Engineer: The surface this nanobody covers is a mostly helical patch, edged by loops, on a receptor protein-tyrosine kinase from jawed vertebrates.

The target sequence is: LPTSVGGACVLPCLPAFINDPIFQLQGGKIPIRWTAPEAIAYRKFTSASDVWSYGVVMWEVMSYGERPYWDMSNQDVIKAIDEGYRLPPPMDCPVALHQLMLDCWQRERADRPKFGQIVNMLDKLIRNPNTLKRTGGETAV

The starting nanobody is: QLQLVESGGGLVQAGGSMRLSCAASRNIEAYLMGWHRQAPGKQRELVAKILLRLTDYADSVKGRFTISRDNTKNTVYLQMNSLKVEDTAVYYCAAFDFDDNEDYWGQGTQVTVSS

Structure prediction before any mutation:
């Protein structure tokens, strides 16, 4: 992306951190709670890291805007995700939809669904009322 | 504030090996840690970085340098093998805290590679 100096941002205005050679360790301008762990570490954003983020947005939508990971600190979130923690199903969230979220949050990028697969899975959920069954809001494992 | 102290620098012959250490004053487990270097007359450049189990390296050092850490000692290491004269620089340890969005830097340690 073209770099902007003097405050002018070009569109999309991705933060200058992409071109900041001294501050290449920065993670503070990355929305940590929505960002795949490898994207945080490498500052590389791919379709696979976007799929992770989409999963978190799905969780957010189904939670009626609850903050992902609530009041955990960013460092606690980073560590928890590394240890295998994943957000539980939102209240009344269909089991199949939470499983799709979990699939988006696979540690291995190659194991995450592609966006085309996500669209197909969502379409199947909408077309089959039985897959929309809610089984009560138990915390996901 | 987080304090970082580098050690292990010195004089080494080209082709040789050296290990740098960066001792932190507190737990660094979820920090983005890195090594930077600055040669005379040049800008400081990233050499290697580590977050949890993920590492990345500058192209100029891939295959020769290895970053690692020991969380029980709050220490990050840079193992430097097959050293070249162009690796001569002051090496700085750096940490980024995702909670306060601040960088922390050590004072640096000199590495000199003689031919």
């Amino acid at each position: 992306l073209p770099t902007s100096v003097g405050g002018a941002c070009v569109l999309p205005c991705l933060p200058a951190f992409i071109n900041d050679p001294i501050f290449q360790l920065q993670g503070g301008k990355i929305p940590i709670r929505w960002t795949a762990p490898e994207a945080i570490a490498y500052r590389k954003f791919t379709s696979a890291s976007d799929v992770w983020s989409y999963g978190v947005v799905m969780w957010e939508v189904m939670s009626y805007g609850e903050r992902p990971y609530w009041d955990m600190s960013n460092q606690d979130v980073i560590k928890a995700i590394d240890e295998g923690y994943r957000l539980p199903p939102p209240m009344d969230c269909p089991v199949a939809l939470h499983q799709l979220m979990l699939d988006c949050w696979q540690r291995e990028r190659a194991d995450r669904p592609k966006f085309g697969q996500i669209v197909n899975m969502l379409d199947k959920l909408i077309r089959n009322p039985n897959t929309l069954k809610r089984t009560g809001g138990e915390t996901a494992v | 504030q987080l304090q970082l102290v580098e050690s292990g620098g010195g004089l080494v012959q080209a082709g040789g090996s050296m290990r740098l250490s960066c001792a932190a004053s507190r737990n660094i487990e979820a920090y983005l840690m890195g090594w930077h270097r600055q040669a005379p007359g040049k800008q400081r450049e990233l050499v290697a970085k580590i977050l949890l189990r993920l590492t990345d390296y500058a192209d100029s050092v891939k295959g020769r340098f290895t970053i690692s850490r020991d969380n029980t000692k709050n220490t990050v290491y840079l193992q430097m093998n097959s050293l070249k004269v162009e690796d001569t620089a002051v090496y700085y340890c750096a940490a980024f805290d995702f909670d306060d969005n601040e960088d922390y830097w050590g004072q640096g340690t000199q590495v000199t590679v003689s031919s």

Analyst: The structures and the binding changes all come from prediction, with nothing measured at the bench. Numbering runs sequentially along each chain, without an antibody scheme. Each mutant is made from the template, meaning the best design so far.

Engineer: In the binder's CDR3, Asp103 rests against the target's Phe23. What does D103Y do?

Analyst: It is predicted to be strongly deleterious. The binder shifts, the tyrosine only grazes target Arg43, and binder Phe96 also loses its contact with Phe23. An aromatic ring might seem a natural partner for phenylalanine, but this position may lack the room or prefer an acid.

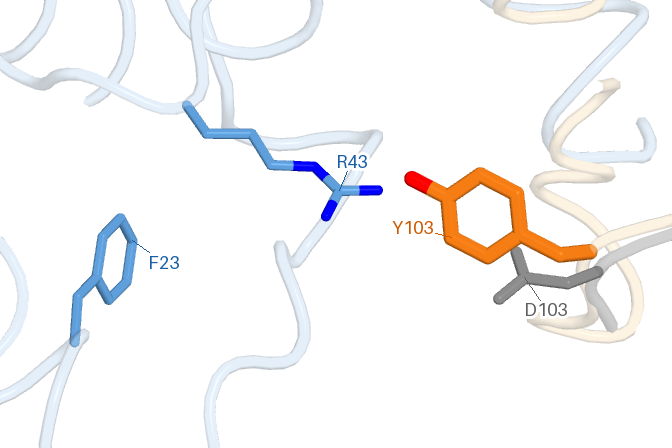
D103Y is shown with the old side chain in gray, the new one in orange, and target Phe23 and Arg43 in blue. The close-ups each come from a single predicted structure, whose polar contacts are dashed; some don't hold up in repeat predictions, and the text doesn't count them.

Engineer: Binder Phe98, also in CDR3, sits against target Ile32, Ile40 and Ile78, and its backbone hydrogen-bonds to Asn74. How does F98L fare?

Analyst: It gives a predicted loss. Leucine keeps the backbone bond and still meets Ile32 and Ile78, but no longer reaches Ile40. The larger ring probably spans this hydrophobic patch better.

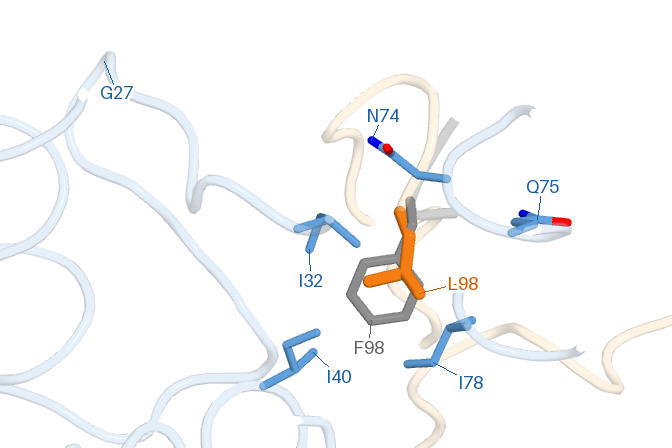
F98L is shown among target Gly27, Ile32, Ile40, Asn74, Gln75 and Ile78.

Engineer: In CDR2, Leu54 lies against target Glu38, Ala41 and Tyr42. What about L54F?

Analyst: That is predicted to boost binding, and the mutant becomes the template. Phenylalanine keeps those neighbors and adds target Pro37. Its broad, flat ring likely covers more of the helix face than leucine can.

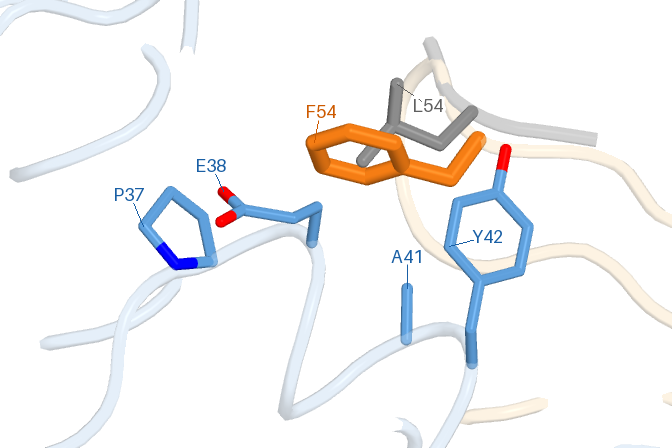
L54F appears beside target Pro37, Glu38, Ala41 and Tyr42.

Engineer: In this template, binder Asp103 touches target Gln24. What happens with D103E?

Analyst: It is predicted to be neutral, so the aspartate stays. Glutamate contacts target Phe23 instead. At target Gln75, binder Asp97 gains a hydrogen bond while the backbone of binder Phe98 loses one. Position 103 seems to accept either acid far more readily than a bulky ring.

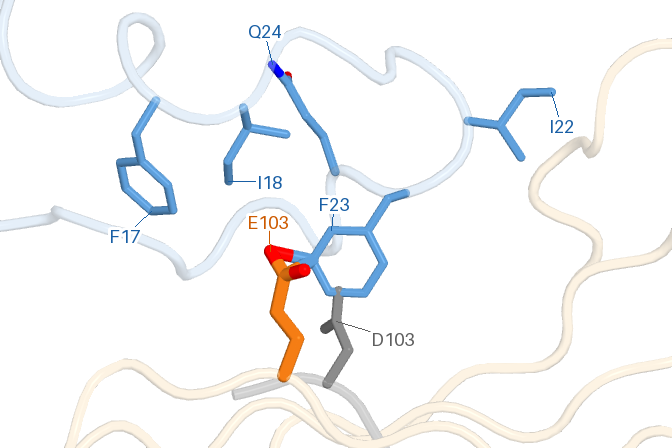
D103E is drawn with target Phe17, Ile18, Ile22, Phe23 and Gln24.

Engineer: Binder Phe54 now covers target Pro37, Glu38, Ala41 and Tyr42. What does F54N do?

Analyst: It is computed to be unfavorable. Asparagine stays against Ala41 and Tyr42 and hydrogen-bonds to the latter, but gives up Pro37 and Glu38. The binder moves, and its Thr55 loses a backbone bond to Tyr42. Together with the leucine result, this suggests that broad nonpolar coverage is worth more here than a side-chain hydrogen bond.

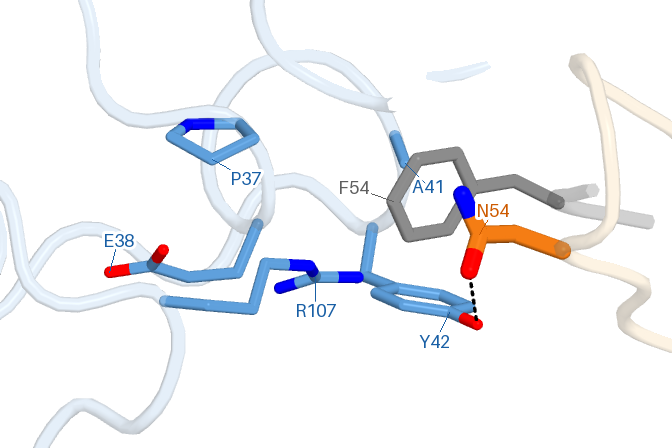
F54N is shown with target Pro37, Glu38, Ala41, Tyr42 and Arg107.

Engineer: Arg53 in CDR2 forms a salt bridge with target Asp82 and hydrogen-bonds to its backbone, while lying near the like-charged target Arg107. Ala95 in CDR3 has no consistent target contact. How does R53I/A95K fare?

Analyst: It brings a large predicted loss. The binder can no longer be placed reliably on the target, so there are no new contacts to interpret. This mutant alone cannot tell us how much each mutation contributes.

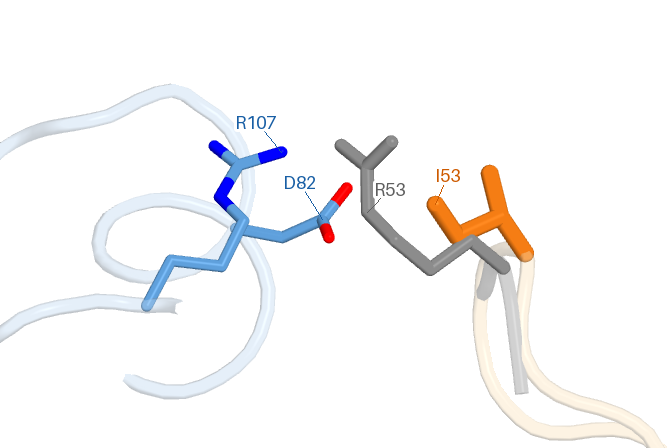
R53I is shown near target Asp82 and Arg107, with the mutant laid onto the template's pose.

Engineer: Leu52 in CDR2 touches target Ile78 and Asp82. What about L52W?

Analyst: It is predicted to diminish binding sharply. Yet tryptophan keeps both contacts and adds target Pro37, and binder Arg53 gains a salt bridge to target Glu108. The contacts do not explain the loss, though the bulky indole may fit poorly between the helices.

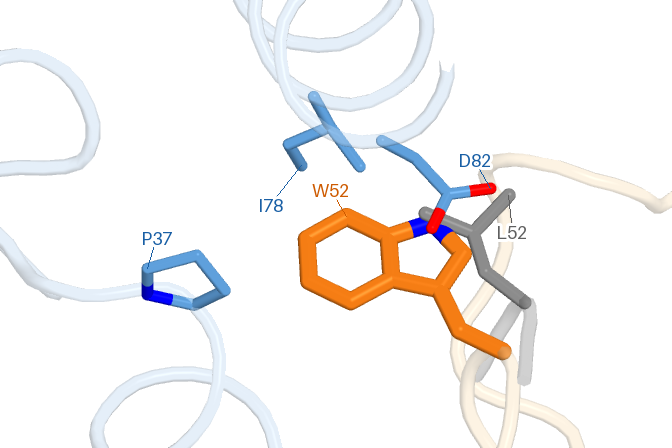
L52W appears among target Pro37, Ile78 and Asp82.

Engineer: Asp99 in CDR3 hydrogen-bonds to the backbone of target Asn74 and Gln75, and leans on Gln75. What does D99H do?

Analyst: It is computed to be highly unfavorable, and the mutant has no dependable placement. A small carboxylate is well suited to accepting hydrogen bonds from exposed backbone amides at the start of a helix. Histidine probably cannot reproduce that arrangement.

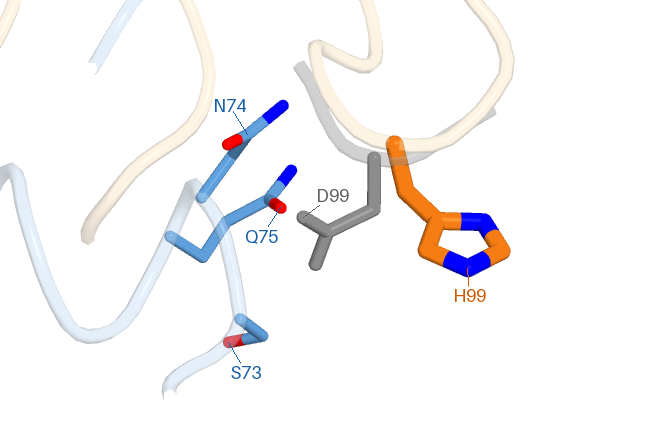
D99H is drawn beside target Ser73, Asn74 and Gln75.

Engineer: Nearby, binder Asp97 only brushes target Gln75. How does D97T come out?

Analyst: It is predicted to be deleterious. Threonine has similarly little contact with Gln75, while binder Tyr31 loses its contact with that residue and binder Ala30 gains a backbone bond to it. Those changes give no clear cause, but the aspartate may help arrange the loops around Gln75.

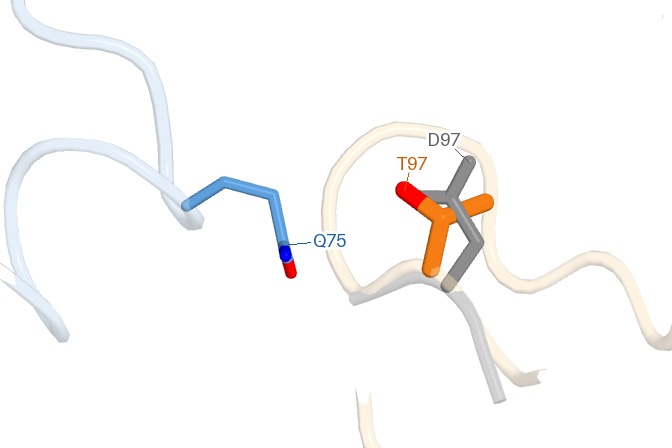
D97T is shown next to target Gln75.

Engineer: What about R53I alone, replacing the binder arginine that bonds to target Asp82 and lies near Arg107?

Analyst: The predicted loss is large, even without A95K. The binder shifts, and isoleucine makes only glancing contact with Asp82 and Arg107. A short, branched hydrocarbon is probably a poor match for this charged part of the target.

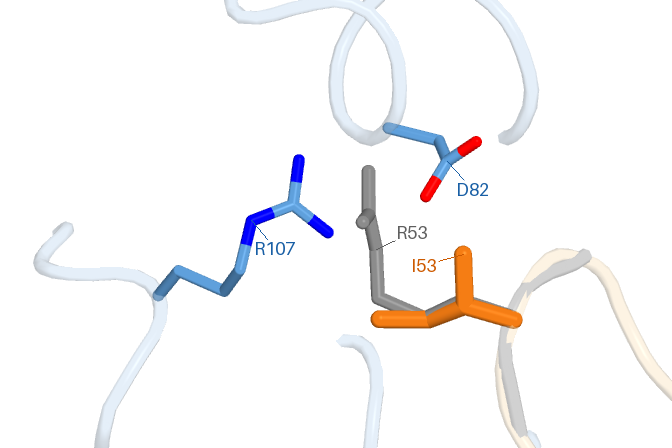
R53I is shown near target Asp82 and Arg107, with the old binder laid onto the new pose.

Engineer: Leu32 in CDR1 skims target Ala41 and Arg43, and Asp56 in CDR2 rests on target Tyr42. What does L32M/D56Y do?

Analyst: The pair is predicted to be neutral and is not carried forward. Methionine settles against Ala41, but the new tyrosine hardly meets Tyr42. Binder Asp99 gains contact with target Asn74, while binder Leu51 loses target Ile40. The gains and losses may cancel, or each may matter little.

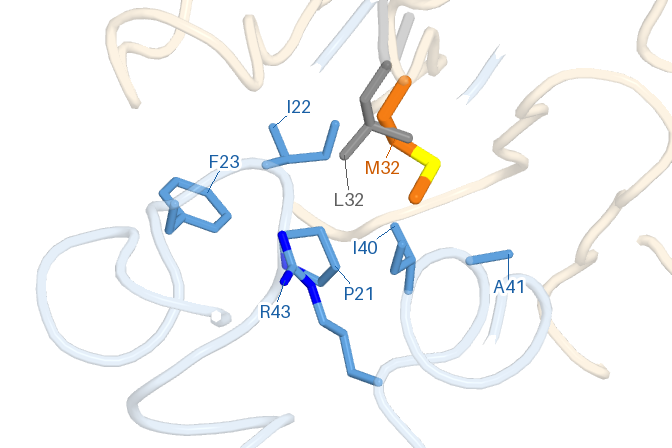
L32M appears with target Pro21, Ile22, Phe23, Ile40, Ala41 and Arg43.

Engineer: And D56E, at the same binder aspartate beside target Tyr42?

Analyst: Predicted binding is essentially unchanged, so the template stands. Glutamate keeps the Tyr42 contact and forms a salt bridge with target Lys44, while binder Thr55 loses its backbone bond to Tyr42. Salt bridges exposed to water often add little, which may be the case here.

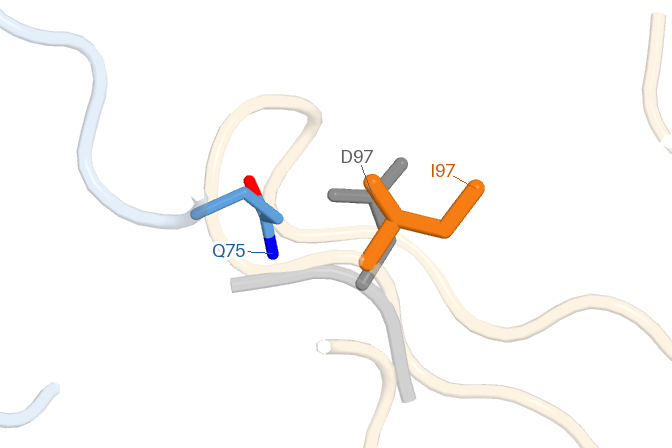
D97I is drawn next to target Gln75.

Engineer: That covers D56E, but what of D97I, where the binder's aspartate only brushes target Gln75?

Analyst: It is predicted to diminish binding. Isoleucine also scarcely reaches Gln75, but the binder shifts. Its Phe98 loses the backbone bond to target Asn74, although its Asp99 adds contacts with Asn74 and Gln75. Threonine and isoleucine both branch close to the backbone and lack a charge, and either feature might disturb CDR3.

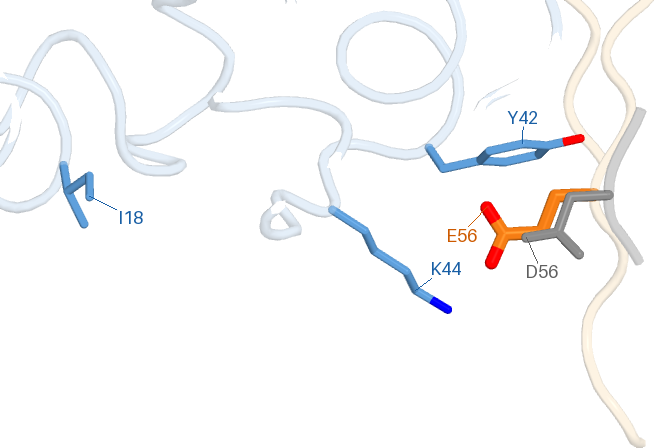
D56E is shown with target Ile18, Tyr42 and Lys44.

Engineer: Back at binder Arg53, with its salt bridge and hydrogen bond to target Asp82, what does R53K do?

Analyst: It is predicted to be neutral, and arginine is retained. Lysine makes neither bond to Asp82 and still lies near target Arg107. Those particular bonds therefore look dispensable. Given the isoleucine result, what seems to count is a long, flexible, positively charged side chain.

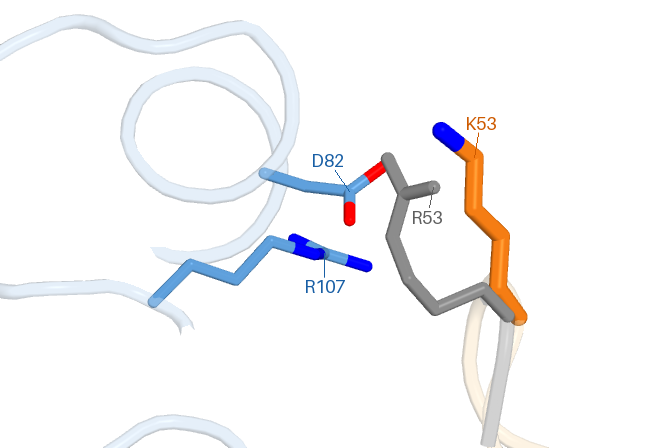
R53K appears beside target Asp82 and Arg107.

Engineer: Leu51 in CDR2 nestles against target Ile40 and Ala41. How does L51R fare?

Analyst: It is predicted to be strongly deleterious, and the binder's position becomes uncertain. The likely trouble is that arginine brings a long, charged side chain to a nonpolar spot, where shedding water is costly.

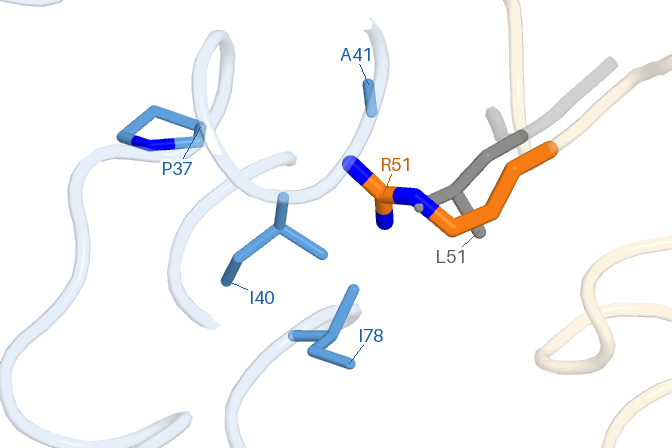
L51R is drawn among target Pro37, Ile40, Ala41 and Ile78.

Engineer: Tyr31 in CDR1 lies against target Gln75, and Thr55 in CDR2 makes a backbone hydrogen bond to target Tyr42. What about Y31F/T55I?

Analyst: It is computed to be favorable, and both mutations enter the template. Phenylalanine keeps the Gln75 contact, while isoleucine only grazes Tyr42. The binder shifts, with its Asp97 gaining a hydrogen bond to Gln75, its Phe98 losing one, and its Leu51 leaving target Ile40. The altered seating may help, but the contacts offer no clear explanation, and neither mutation can be credited alone.

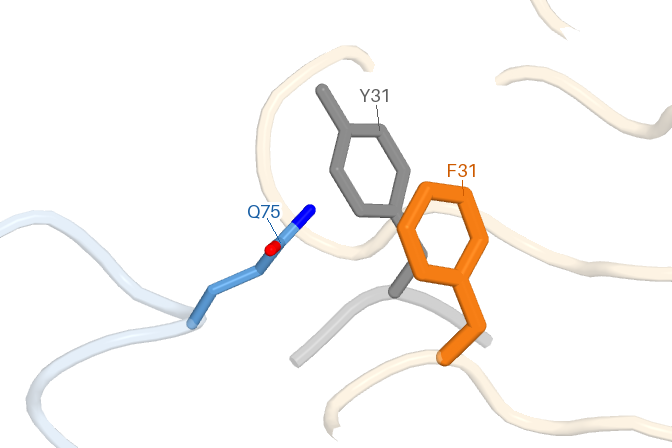
Y31F is shown next to target Gln75.

Engineer: Ala30 in CDR1 also touches target Gln75. What does A30V do?

Analyst: It gives a predicted gain, and this mutant becomes the template. Valine keeps Gln75 and extends to target Ile78 and Lys79, while the binder shifts and its Phe31 leaves Gln75. The slightly larger nonpolar side chain probably fills space along the helix that alanine leaves open.

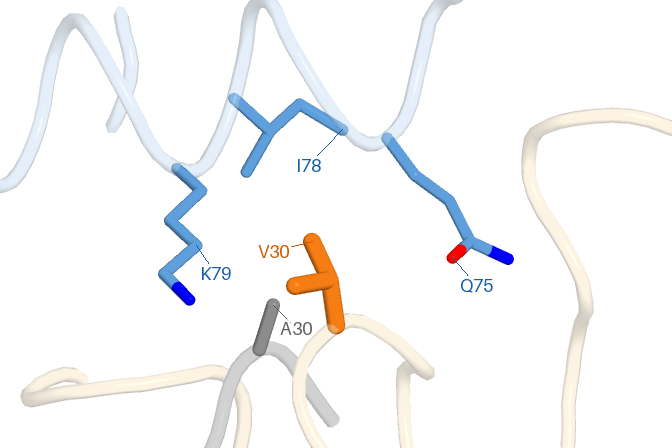
A30V appears against target Gln75, Ile78 and Lys79.

Engineer: Which design is best overall?

Analyst: The one carrying A30V/Y31F/L54F/T55I. It shows a large predicted gain over the starting nanobody, and its interface is modelled with confidence.

Its sequence is: QLQLVESGGGLVQAGGSMRLSCAASRNIEVFLMGWHRQAPGKQRELVAKILLRFIDYADSVKGRFTISRDNTKNTVYLQMNSLKVEDTAVYYCAAFDFDDNEDYWGQGTQVTVSS

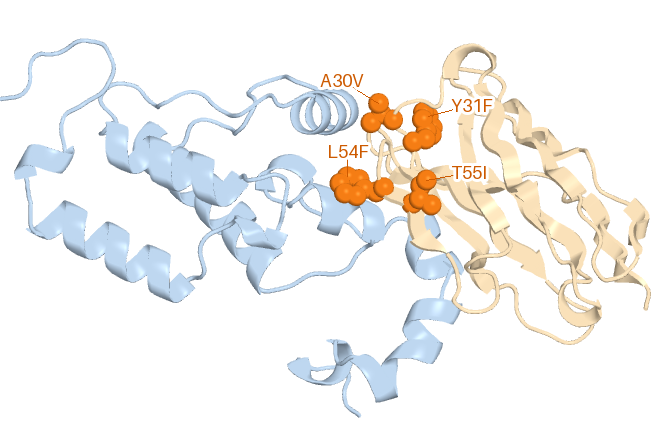
The whole final complex is shown with the target in pale blue, the binder in pale orange, and the side chains that differ from the start as orange spheres.

Engineer: So what does this target want from a binder?

Analyst: The predictions favor nonpolar side chains sized to fit its helices. Binder Phe54 covers target Pro37, Glu38, Ala41 and Tyr42, binder Phe98 spans target Ile32, Ile40 and Ile78, and binder Val30 lies along target Gln75, Ile78 and Lys79. Leucine suits binder positions 51 and 52, and Phe31 and Ile55 are supported only as a pair.

Among the binder's polar positions, the predictions favor Asp99 against the backbone of target Asn74 and Gln75, aspartate at 97, and arginine or lysine at 53 near target Asp82. Either acid serves at 56 and 103. Binder Glu29 keeps a salt bridge to target Lys79, though no mutant tests its worth.

They disfavor shrinking the binder's rings at 54 and 98, or introducing arginine at 51, tryptophan at 52, isoleucine at 53, threonine or isoleucine at 97, histidine at 99 or tyrosine at 103.